Designing a minibinder against ThiJ

A tryptophan, with its broad aromatic face, sits in a loop at the binding site on thiamine biosynthesis protein ThiJ. Nearby are a helix and several arginines. Our 66-residue minibinder meets this surface with its second and third helices and the loop between them.

Target sequence: MRVLMPVPDRDFDVTEVAVPWRLLTDSGHDVVFATERAGTTPAADPRLLTGVLFGQLGAAREPRRFYDELTRSKEFAATAGWAEVDPDGFDGLILPGGHAPGMRQYLGSEVLRGQVARLWDRGIPVGAICHGVLVLARTRDAATGRSVLAERRTTCLPKYMERSAYLTTAWRLGRYYRTYPAYVEDEVRAALDDPGSLFQRGPRVLTARGTANDDTHAFVVRDRNYVSARWPGDAYLFARRFLGLLDASAGPEG

Starting binder: VDFSNLDGMSDDEKLEQLRRAVDAAESPRDIVEIVILFNAFNESDDEDIERAILAILRDVFERRFG

Predicted complex (target, then binder):
């Protein structure tokens, strides 16, 4: 199965990219990374890799190891271009997040949203995590003029997490972790027909992150071919649930 | 720290609860978790409230851990 993973040139969340890449690759699937221009080697937000200020927000050891391996892979160096990908050539789509300024290139791209709309219309497995849900929220259904998420159950980066990252860092970093004036949750909820029934914030979590063997605090929402998750702490469960969709789409003999 | 009762409080009372909790915290990680928990129970986007929270956190981080 070939899975498209669009990324910005920089500032994506290392865990939200490296964990799905590792799990998909280990399962025998091919991940195709896409940057705005083909052949651009992307880079994670360094502050989400090793931590900010007092070590907060940093990736766990295992995702950091996965990222080290990813940076040596052929697929990470040989990226496709957003405008040039063929939506019919992919069996799945993963939209990772991140919340530093470099994310605006990816989150704000009409070119990328056009390709995402075509992928979405094919009904293939789609996964979105954290800020990556904004790409779908901003993608319009041509037939209805509404967001492609308008009638879907979804989660995203919860407002309390985004506010907390901003408020605990702003005394030194200013508005670095306020990618947009509105919070992700507010924008995603505004894209839904009935956010009271469709938006699922999930259980409160402080700092505990899931692992390959512990999903006690992880949370993923599935609606048909679509899975969504909140933050790096959900990344392993998110990837496993997305793999489940790929395996189901391959059929009994796949 | 228990923020489950914030709904019944005024904004000034909520901020005093936060100030007391962060003043008592022993590490920057504890402050981060206190703020996450506070924001999980306080959903207000009021800019005056955010500015007040920032002032509390700036004071504590610079005074005790800067």
């Amino acid at each position: 199965m070939r899975v498209l993973m669009p990324v910005p040139d920089r500032d994506f969340d290392v865990t939200e990219v490296a964990v799905p890449w590792r799990l998909l690759t280990d399962s025998g699937h091919d991940v195709v990374f896409a940057t705005e221009r083909a052949g651009t080697t992307p880079a994670a937000d360094p502050r989400l890799l090793t931590g900010v200020l007092f070590g907060q927000l940093g990736a766990a050891r295992e995702p950091r190891r996965f990222y080290d391996e990813l940076t040596r892979s052929k697929e990470f160096a040989a990226t496709a271009g957003w405008a040039e990908v063929d939506p019919d050539g992919f069996d799945g789509l993963i939209l990772p997040g991140g919340h530093a300024p470099g994310m605006r290139q990816y989150l704000g791209s009409e070119v990328l949203r056009g390709q995402v709309a075509r992928l979405w219309d094919r009904g293939i497995p789609v996964g979105a995590i954290c800020h990556g849900v904004l790409v779908l929220a901003r993608t319009r259904d041509a037939a209805t003029g509404r967001s492609v998420l308008a009638e879907r159950r979804t989660t995203c980066l919860p407002k309390y997490m985004e506010r907390s990252a901003y408020l605990t860092t702003a005394w030194r970093l200013g508005r670095y972790y306020r990618t947009y004036p509105a919070y992700v949750e507010d924008e995603v909820r505004a894209a839904l027909d009935d956010p009271g029934s469709l938006f699922q914030r999930g259980p409160r979590v402080l700092t505990a992150r899931g692992t390959a063997n512990d999903d006690t605090h992880a949370f993923v929402v599935r609606d048909r071919n679509y899975v969504s998750a909140r933050w790096p702490g959900d990344a392993y469960l998110f990837a496993r649930r997305f793999l489940g969709l790929l395996d189901a789409s391959a059929g009994p003999e796949g | 720290v228990d923020f489950s009762n914030l709904d019944g409080m005024s904004d000034d009372e909520k901020l005093e609860q936060l100030r007391r909790a962060v003043d008592a915290a022993e590490s920057p990680r504890d402050i981060v978790e206190i703020v996450i928990l506070f924001n999980a129970f306080n959903e207000s986007d009021d800019e005056d409230i955010e500015r007040a929270i920032l002032a509390i956190l700036r004071d504590v981080f610079e005074r005790r851990f800067g």

All structures here are models, and their implications for binding are estimates that no experiment has checked. Mutations always belong to the binder, and each candidate is built from and compared with the best design so far, initially the starting binder.

Q: What do p.Pro28Val in helix 2 and the loop mutations p.Asn42Asp and p.Ser44Thr do?

A: The prediction is essentially unchanged, so they are not kept. Valine retains proline's contact with target Phe54 and adds target Leu53. Both loop positions still hydrogen-bond to target Arg163 through the backbone, which may explain their tolerance.

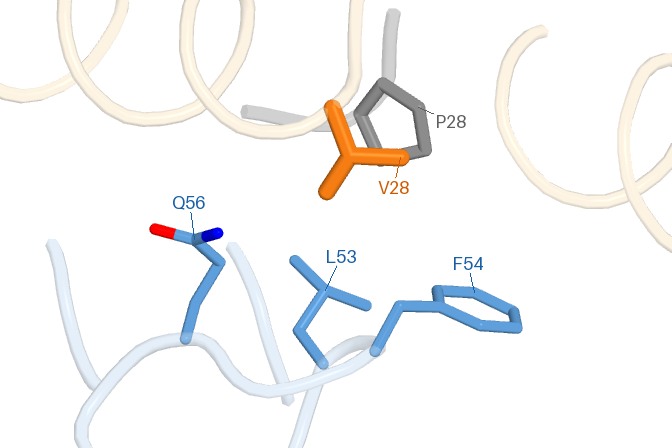
The p.Pro28Val mutation near target Leu53, Phe54 and Gln56, with the old side chain gray, the new one orange and target residues blue. Each close-up shows one of several predicted models, with close polar atoms joined by dashes; only those that persist from model to model count as bonds in the text.

Q: How do p.Leu54Tyr, p.Phe61Asp and p.Phe65Tyr fare in helix 3?

A: They are predicted to weaken binding and are dropped. Binder Tyr54 adds contact with target Trp171, and Tyr65 stays against target Phe54. Asp61 gains a hydrogen bond to Trp171 and a salt bridge to target Arg172 but leaves Phe54, perhaps a poor trade for aromatic packing.

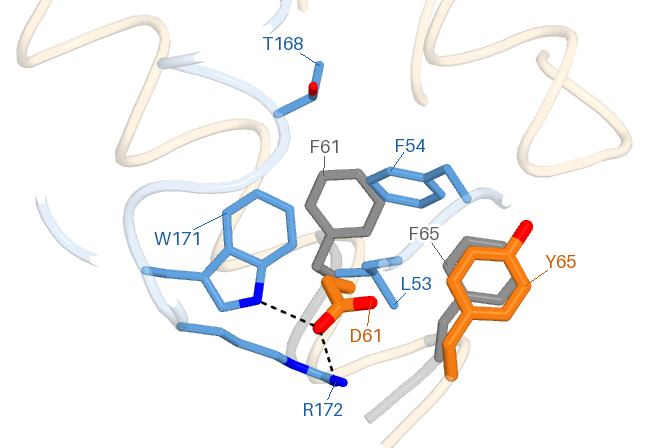
The p.Phe61Asp and p.Phe65Tyr mutations near target Phe54, Trp171 and Arg172.

Q: What about p.Glu43Leu in the loop with p.Phe61His?

A: This candidate comes out behind in the prediction. Leucine exchanges a salt bridge with target Arg201 for contact with target Tyr160. Histidine touches target Trp171 but no longer target Phe54, so an incomplete hydrophobic cluster is again a plausible cause.

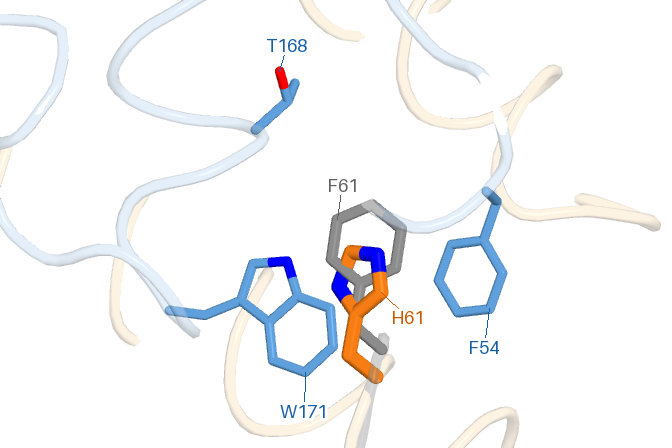
The p.Phe61His mutation near target Phe54, Thr168 and Trp171.

Q: What follows from p.Glu43Ala with p.Arg58His in helix 3?

A: Predicted binding holds level, and neither is adopted. Alanine gives up the bridge to target Arg201, while histidine stays against target Trp171 without arginine's hydrogen bond to its backbone. Both polar links appear dispensable.

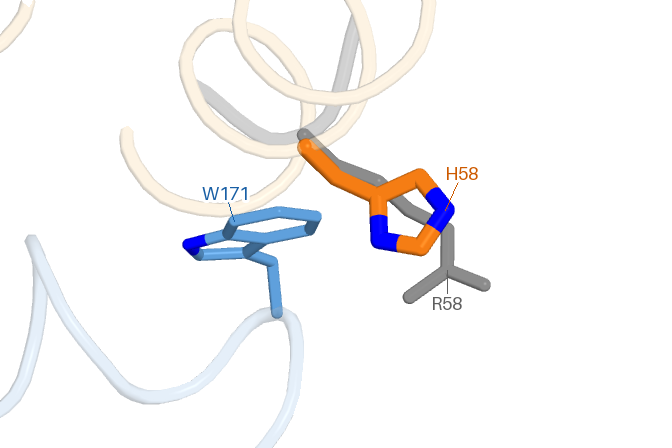
The p.Arg58His mutation beside target Trp171.

Q: How do p.Val35Met and p.Phe41Leu in helix 2 combine with p.Leu57Phe in helix 3?

A: The result is a predicted loss. Methionine keeps valine's contacts with target Ser164 and Thr168, adding a backbone hydrogen bond to Ser164. However, Leu41 only grazes target Arg204, where the ring had rested, and Phe57 loses target Leu167. Either packing change could be responsible.

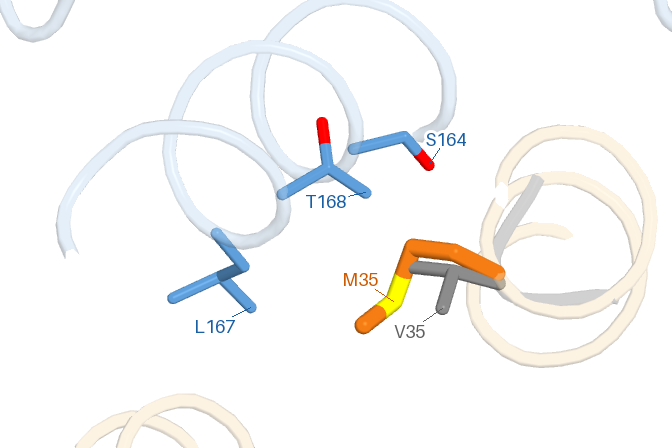
The p.Val35Met mutation near target Ser164, Leu167 and Thr168.

Q: What happens with p.Arg29Gln and p.Val35Ser in helix 2, plus p.Arg58Phe?

A: The candidate is inferior by the score. Position 29 switches its hydrogen bond from target Thr207 to the backbone of target Phe54, and Phe58 still meets target Trp171. Small, polar serine hardly reaches target Ser164 and Thr168, possibly leaving valine's space underfilled.

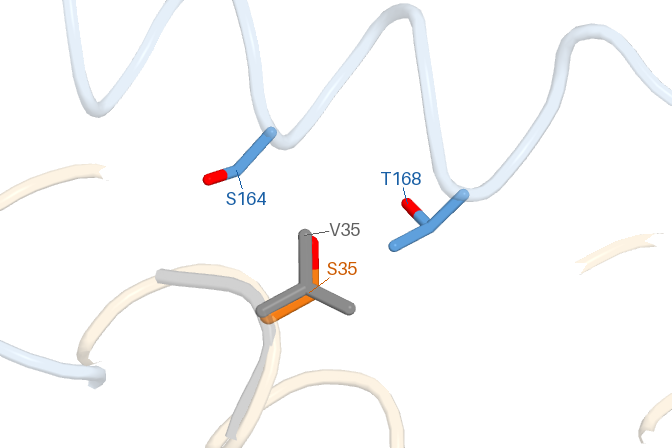
The p.Val35Ser mutation near target Ser164 and Thr168.

Q: What is the effect of p.Glu43Arg with p.Leu57Gln?

A: The pair is predicted to bind far more weakly. Arg43 abandons the bridge to target Arg201 and brings positive charge near target Arg204. Glutamine replaces leucine's packing against target Leu167 and Thr168 with a hydrogen bond to the Leu167 backbone and contact with target Trp171. Repulsion and lost hydrophobic contact may both contribute.

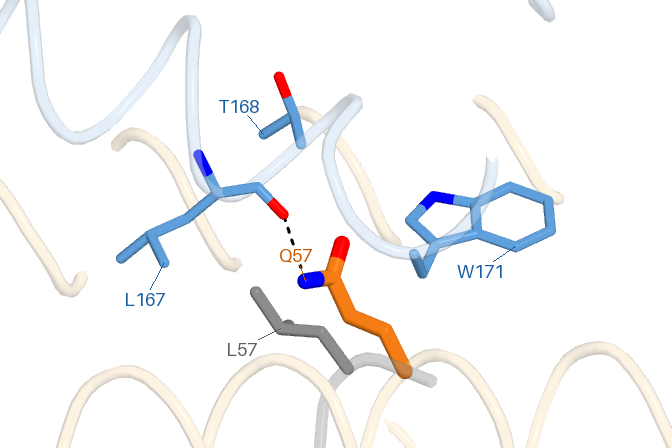
The p.Leu57Gln mutation near target Leu167, Thr168 and Trp171.

Q: How does p.Glu43Thr do alongside p.Glu50Lys in helix 3?

A: A predicted loss follows. Threonine lacks the bridge to target Arg201, though alanine managed without it. Suspicion therefore falls on lysine, which forfeits glutamate's salt bridges to target Arg163 and Arg178 and its hydrogen bond to target Tyr183.

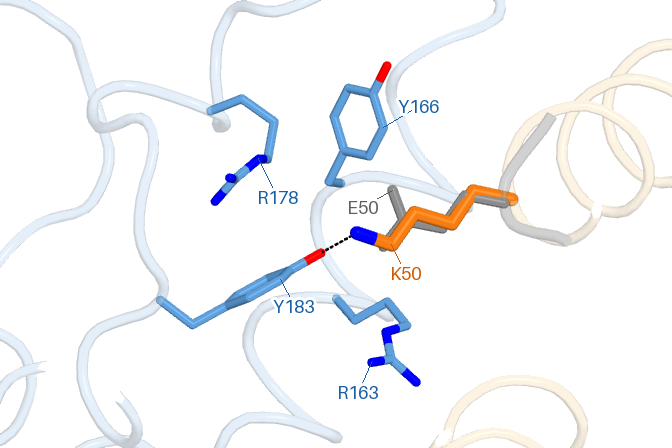
The p.Glu50Lys mutation near target Arg163, Arg178 and Tyr183.

Q: What comes of p.Asn39Trp in helix 2 and p.Asp45Tyr in the loop?

A: They come out far behind in the prediction. Tryptophan adds contact with target Leu167 but loses asparagine's hydrogen bond to target Ser164. Tyrosine lies against target Lys159 and Arg163, without aspartate's salt bridge to the lysine. The rings may crowd this polar patch.

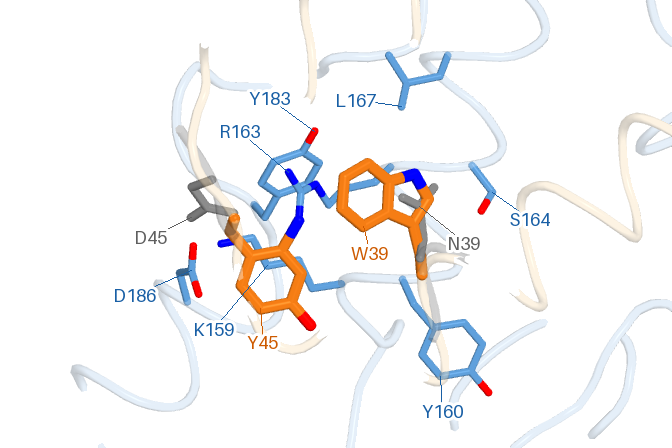
The p.Asn39Trp and p.Asp45Tyr mutations near target Lys159, Arg163, Ser164 and Leu167.

Q: And p.Pro28Asp with p.Asp45Gln?

A: The prediction barely moves, so neither is retained. Position 28 still touches target Phe54. Glutamine rests against target Arg163, shedding both the attraction to target Lys159 and the like charge near target Asp186, effects that may cancel.

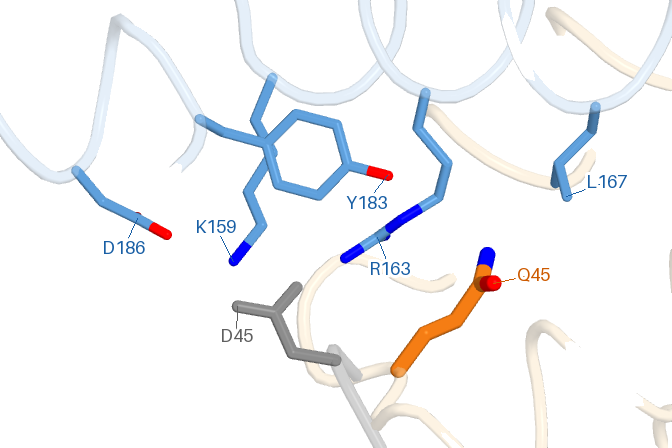
The p.Asp45Gln mutation near target Lys159, Arg163 and Asp186.

Q: Where do p.Ala40Gly in helix 2, p.Phe41Trp and p.Phe61Gly lead?

A: They lead to a large predicted loss. Trp41 maintains contact with target Arg204, but Gly40 largely loses target Tyr160 and Arg204, while Gly61 leaves target Phe54 and scarcely reaches Trp171. Glycines probably empty these spaces and loosen the helices.

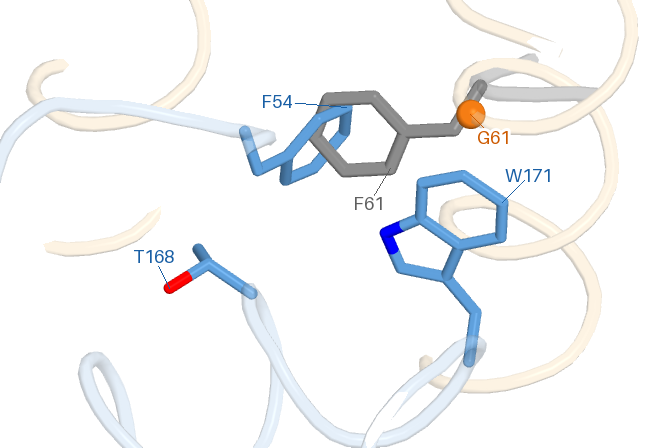
The p.Phe61Gly mutation near target Phe54, Thr168 and Trp171.

Q: What do p.Asn42Val and the helix 3 mutation p.Glu62Ser change?

A: They tie in the prediction and are set aside. Val42 preserves the backbone hydrogen bond to target Arg163. Serine loses glutamate's contact with target Trp171, which seems to matter little.

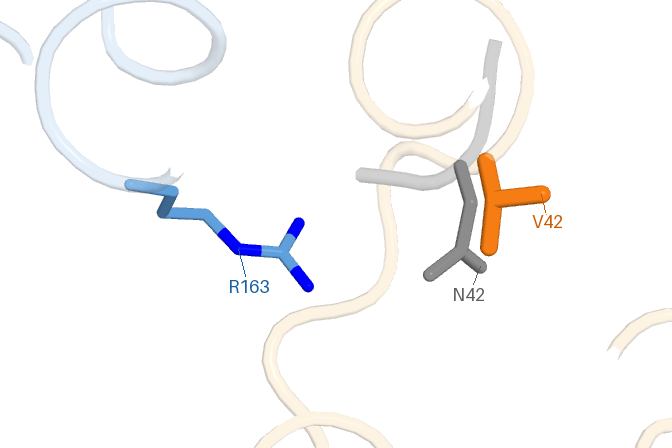
The p.Asn42Val mutation beside target Arg163.

Q: How does helix 3 respond to p.Leu54Lys, p.Leu57Arg and p.Arg58Asn?

A: This candidate is far inferior by the score. The model cannot place it reliably, so its new contacts are unknown. The leucines had touched target Ala170, Leu167 and Thr168, and the arginine target Trp171. Charged side chains presumably suit that largely hydrophobic surface poorly.

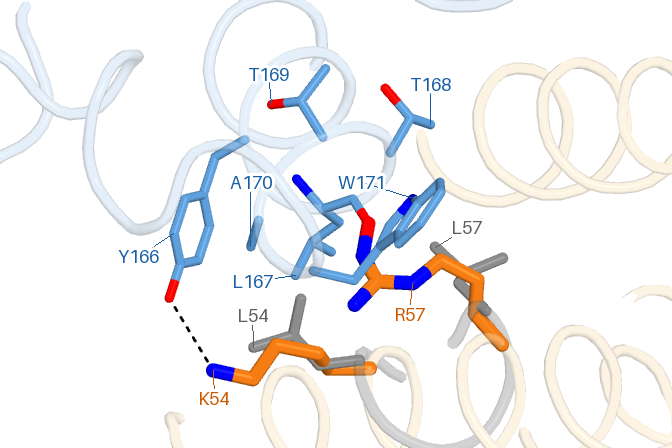
The p.Leu57Arg and p.Leu54Lys mutations near target Leu167, Thr168 and Ala170.

Q: What results from p.Ala40Ser, p.Phe41Tyr and p.Asn42Asp?

A: They are predicted to strengthen binding, and all three enter the best design so far. Ser40 and Tyr41 preserve their predecessors' packing, and each hydrogen-bonds to target Arg204. Asp42 keeps the backbone bond to target Arg163. The added hydroxyls are a plausible explanation, although neither was tried alone.

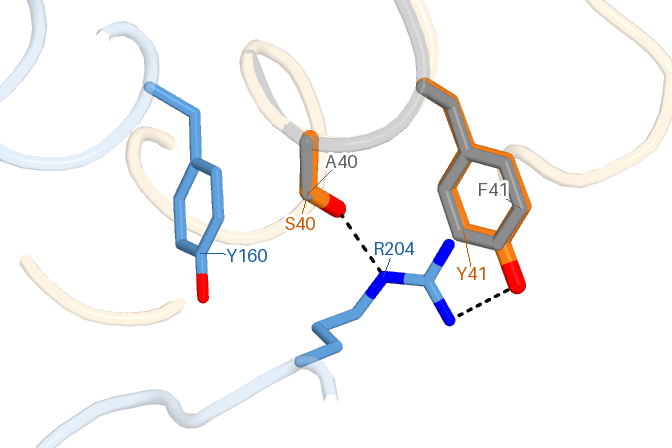
The p.Ala40Ser and p.Phe41Tyr mutations near target Tyr160 and Arg204.

Q: What about p.Ile36Tyr in helix 2 with p.Ile53Gln in helix 3?

A: The pair comes out ahead in the prediction, and both carry forward. Tyrosine keeps target Ser164 and Leu206 while exchanging Tyr160 for Met161. Glutamine, like isoleucine, touches target Leu167. Binder Val32 and Val35 gain contact with the target helix as Arg29 loses its bond to target Thr207, suggesting a slight reseating.

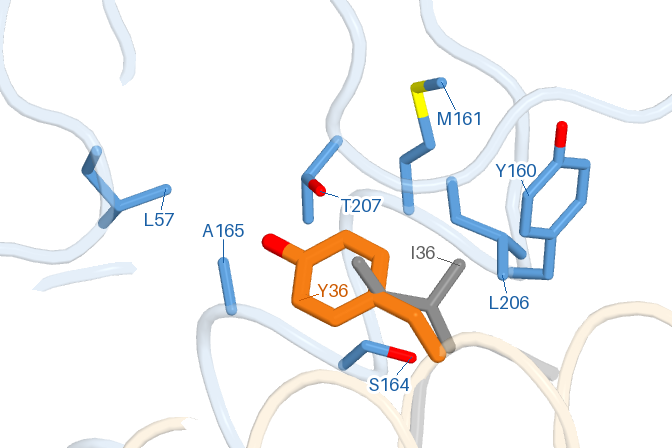
The p.Ile36Tyr mutation near target Tyr160, Met161, Ser164 and Leu206.

Q: What happens on reverting with p.Tyr36Ile and adding p.Glu43Asp?

A: There is no clear predicted difference, so Tyr36 and Glu43 stay. Isoleucine returns from target Met161 to Tyr160, and aspartate preserves the bridge to target Arg201. Tyr36 thus seems inessential to the preceding gain. Gln53 may matter, but its contacts do not show why.

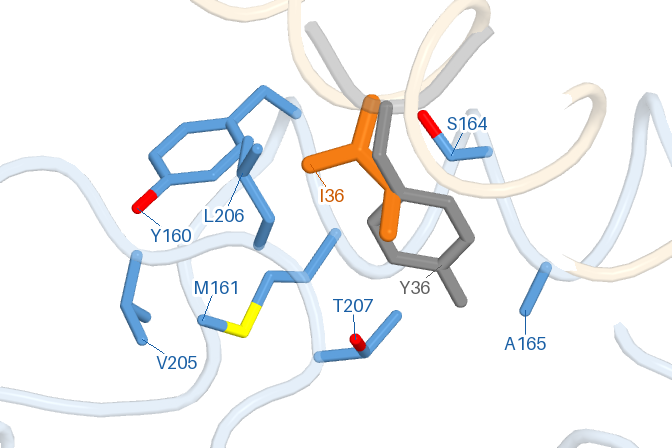
The p.Tyr36Ile mutation near target Tyr160, Met161, Ser164 and Leu206.

Q: How do p.Arg29Thr, p.Asn39Asp and p.Asp45Trp fare?

A: They are predicted to weaken binding greatly. Threonine retains little of arginine's contact with target Phe54. Asp39 gains a salt bridge to target Arg163 and a hydrogen bond to Ser164, while Trp45 trades the bridge to target Lys159 for packing against Lys159, Tyr160 and Arg163. Binder Tyr41 and Ser44 lose hydrogen bonds, hinting that the bulky ring disturbs the loop.

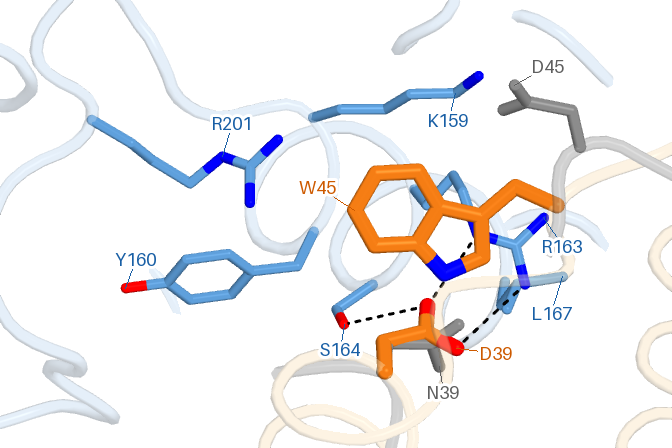
The p.Asn39Asp and p.Asp45Trp mutations near target Lys159, Tyr160, Arg163 and Ser164.

The best design overall carries p.Ile36Tyr, p.Ala40Ser, p.Phe41Tyr, p.Asn42Asp and p.Ile53Gln. It is predicted to bind more tightly than the starting binder, with a confidently modeled interface.

Final binder: VDFSNLDGMSDDEKLEQLRRAVDAAESPRDIVEIVYLFNSYDESDDEDIERAQLAILRDVFERRFG

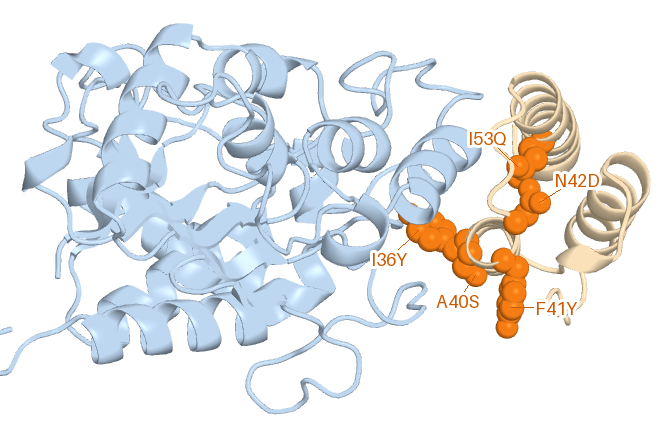
The final complex, with the target pale blue, the binder pale orange and side chains that differ from the start as orange spheres.

Because mutations came in groups, the lessons for single positions are inferences. The predictions favor a hydrophobic center: binder Phe61 spanning target Phe54 and Trp171, with binder Val35 and Leu57 against the target helix around Leu167. Beside it, they favor hydroxyl-bearing Ser40 and Tyr41 at target Arg204, and an acidic residue at binder position 50 facing target Arg163 and Arg178. Binder position 36 accepts isoleucine or tyrosine, 53 accommodates glutamine, and 28, 42 and 62 appear tolerant.

The predictions argue against positive charge at binder positions 43 and 50, large rings at 39 and 45, glycine at 40 and 61, and polar replacements at 35, 57 and 61.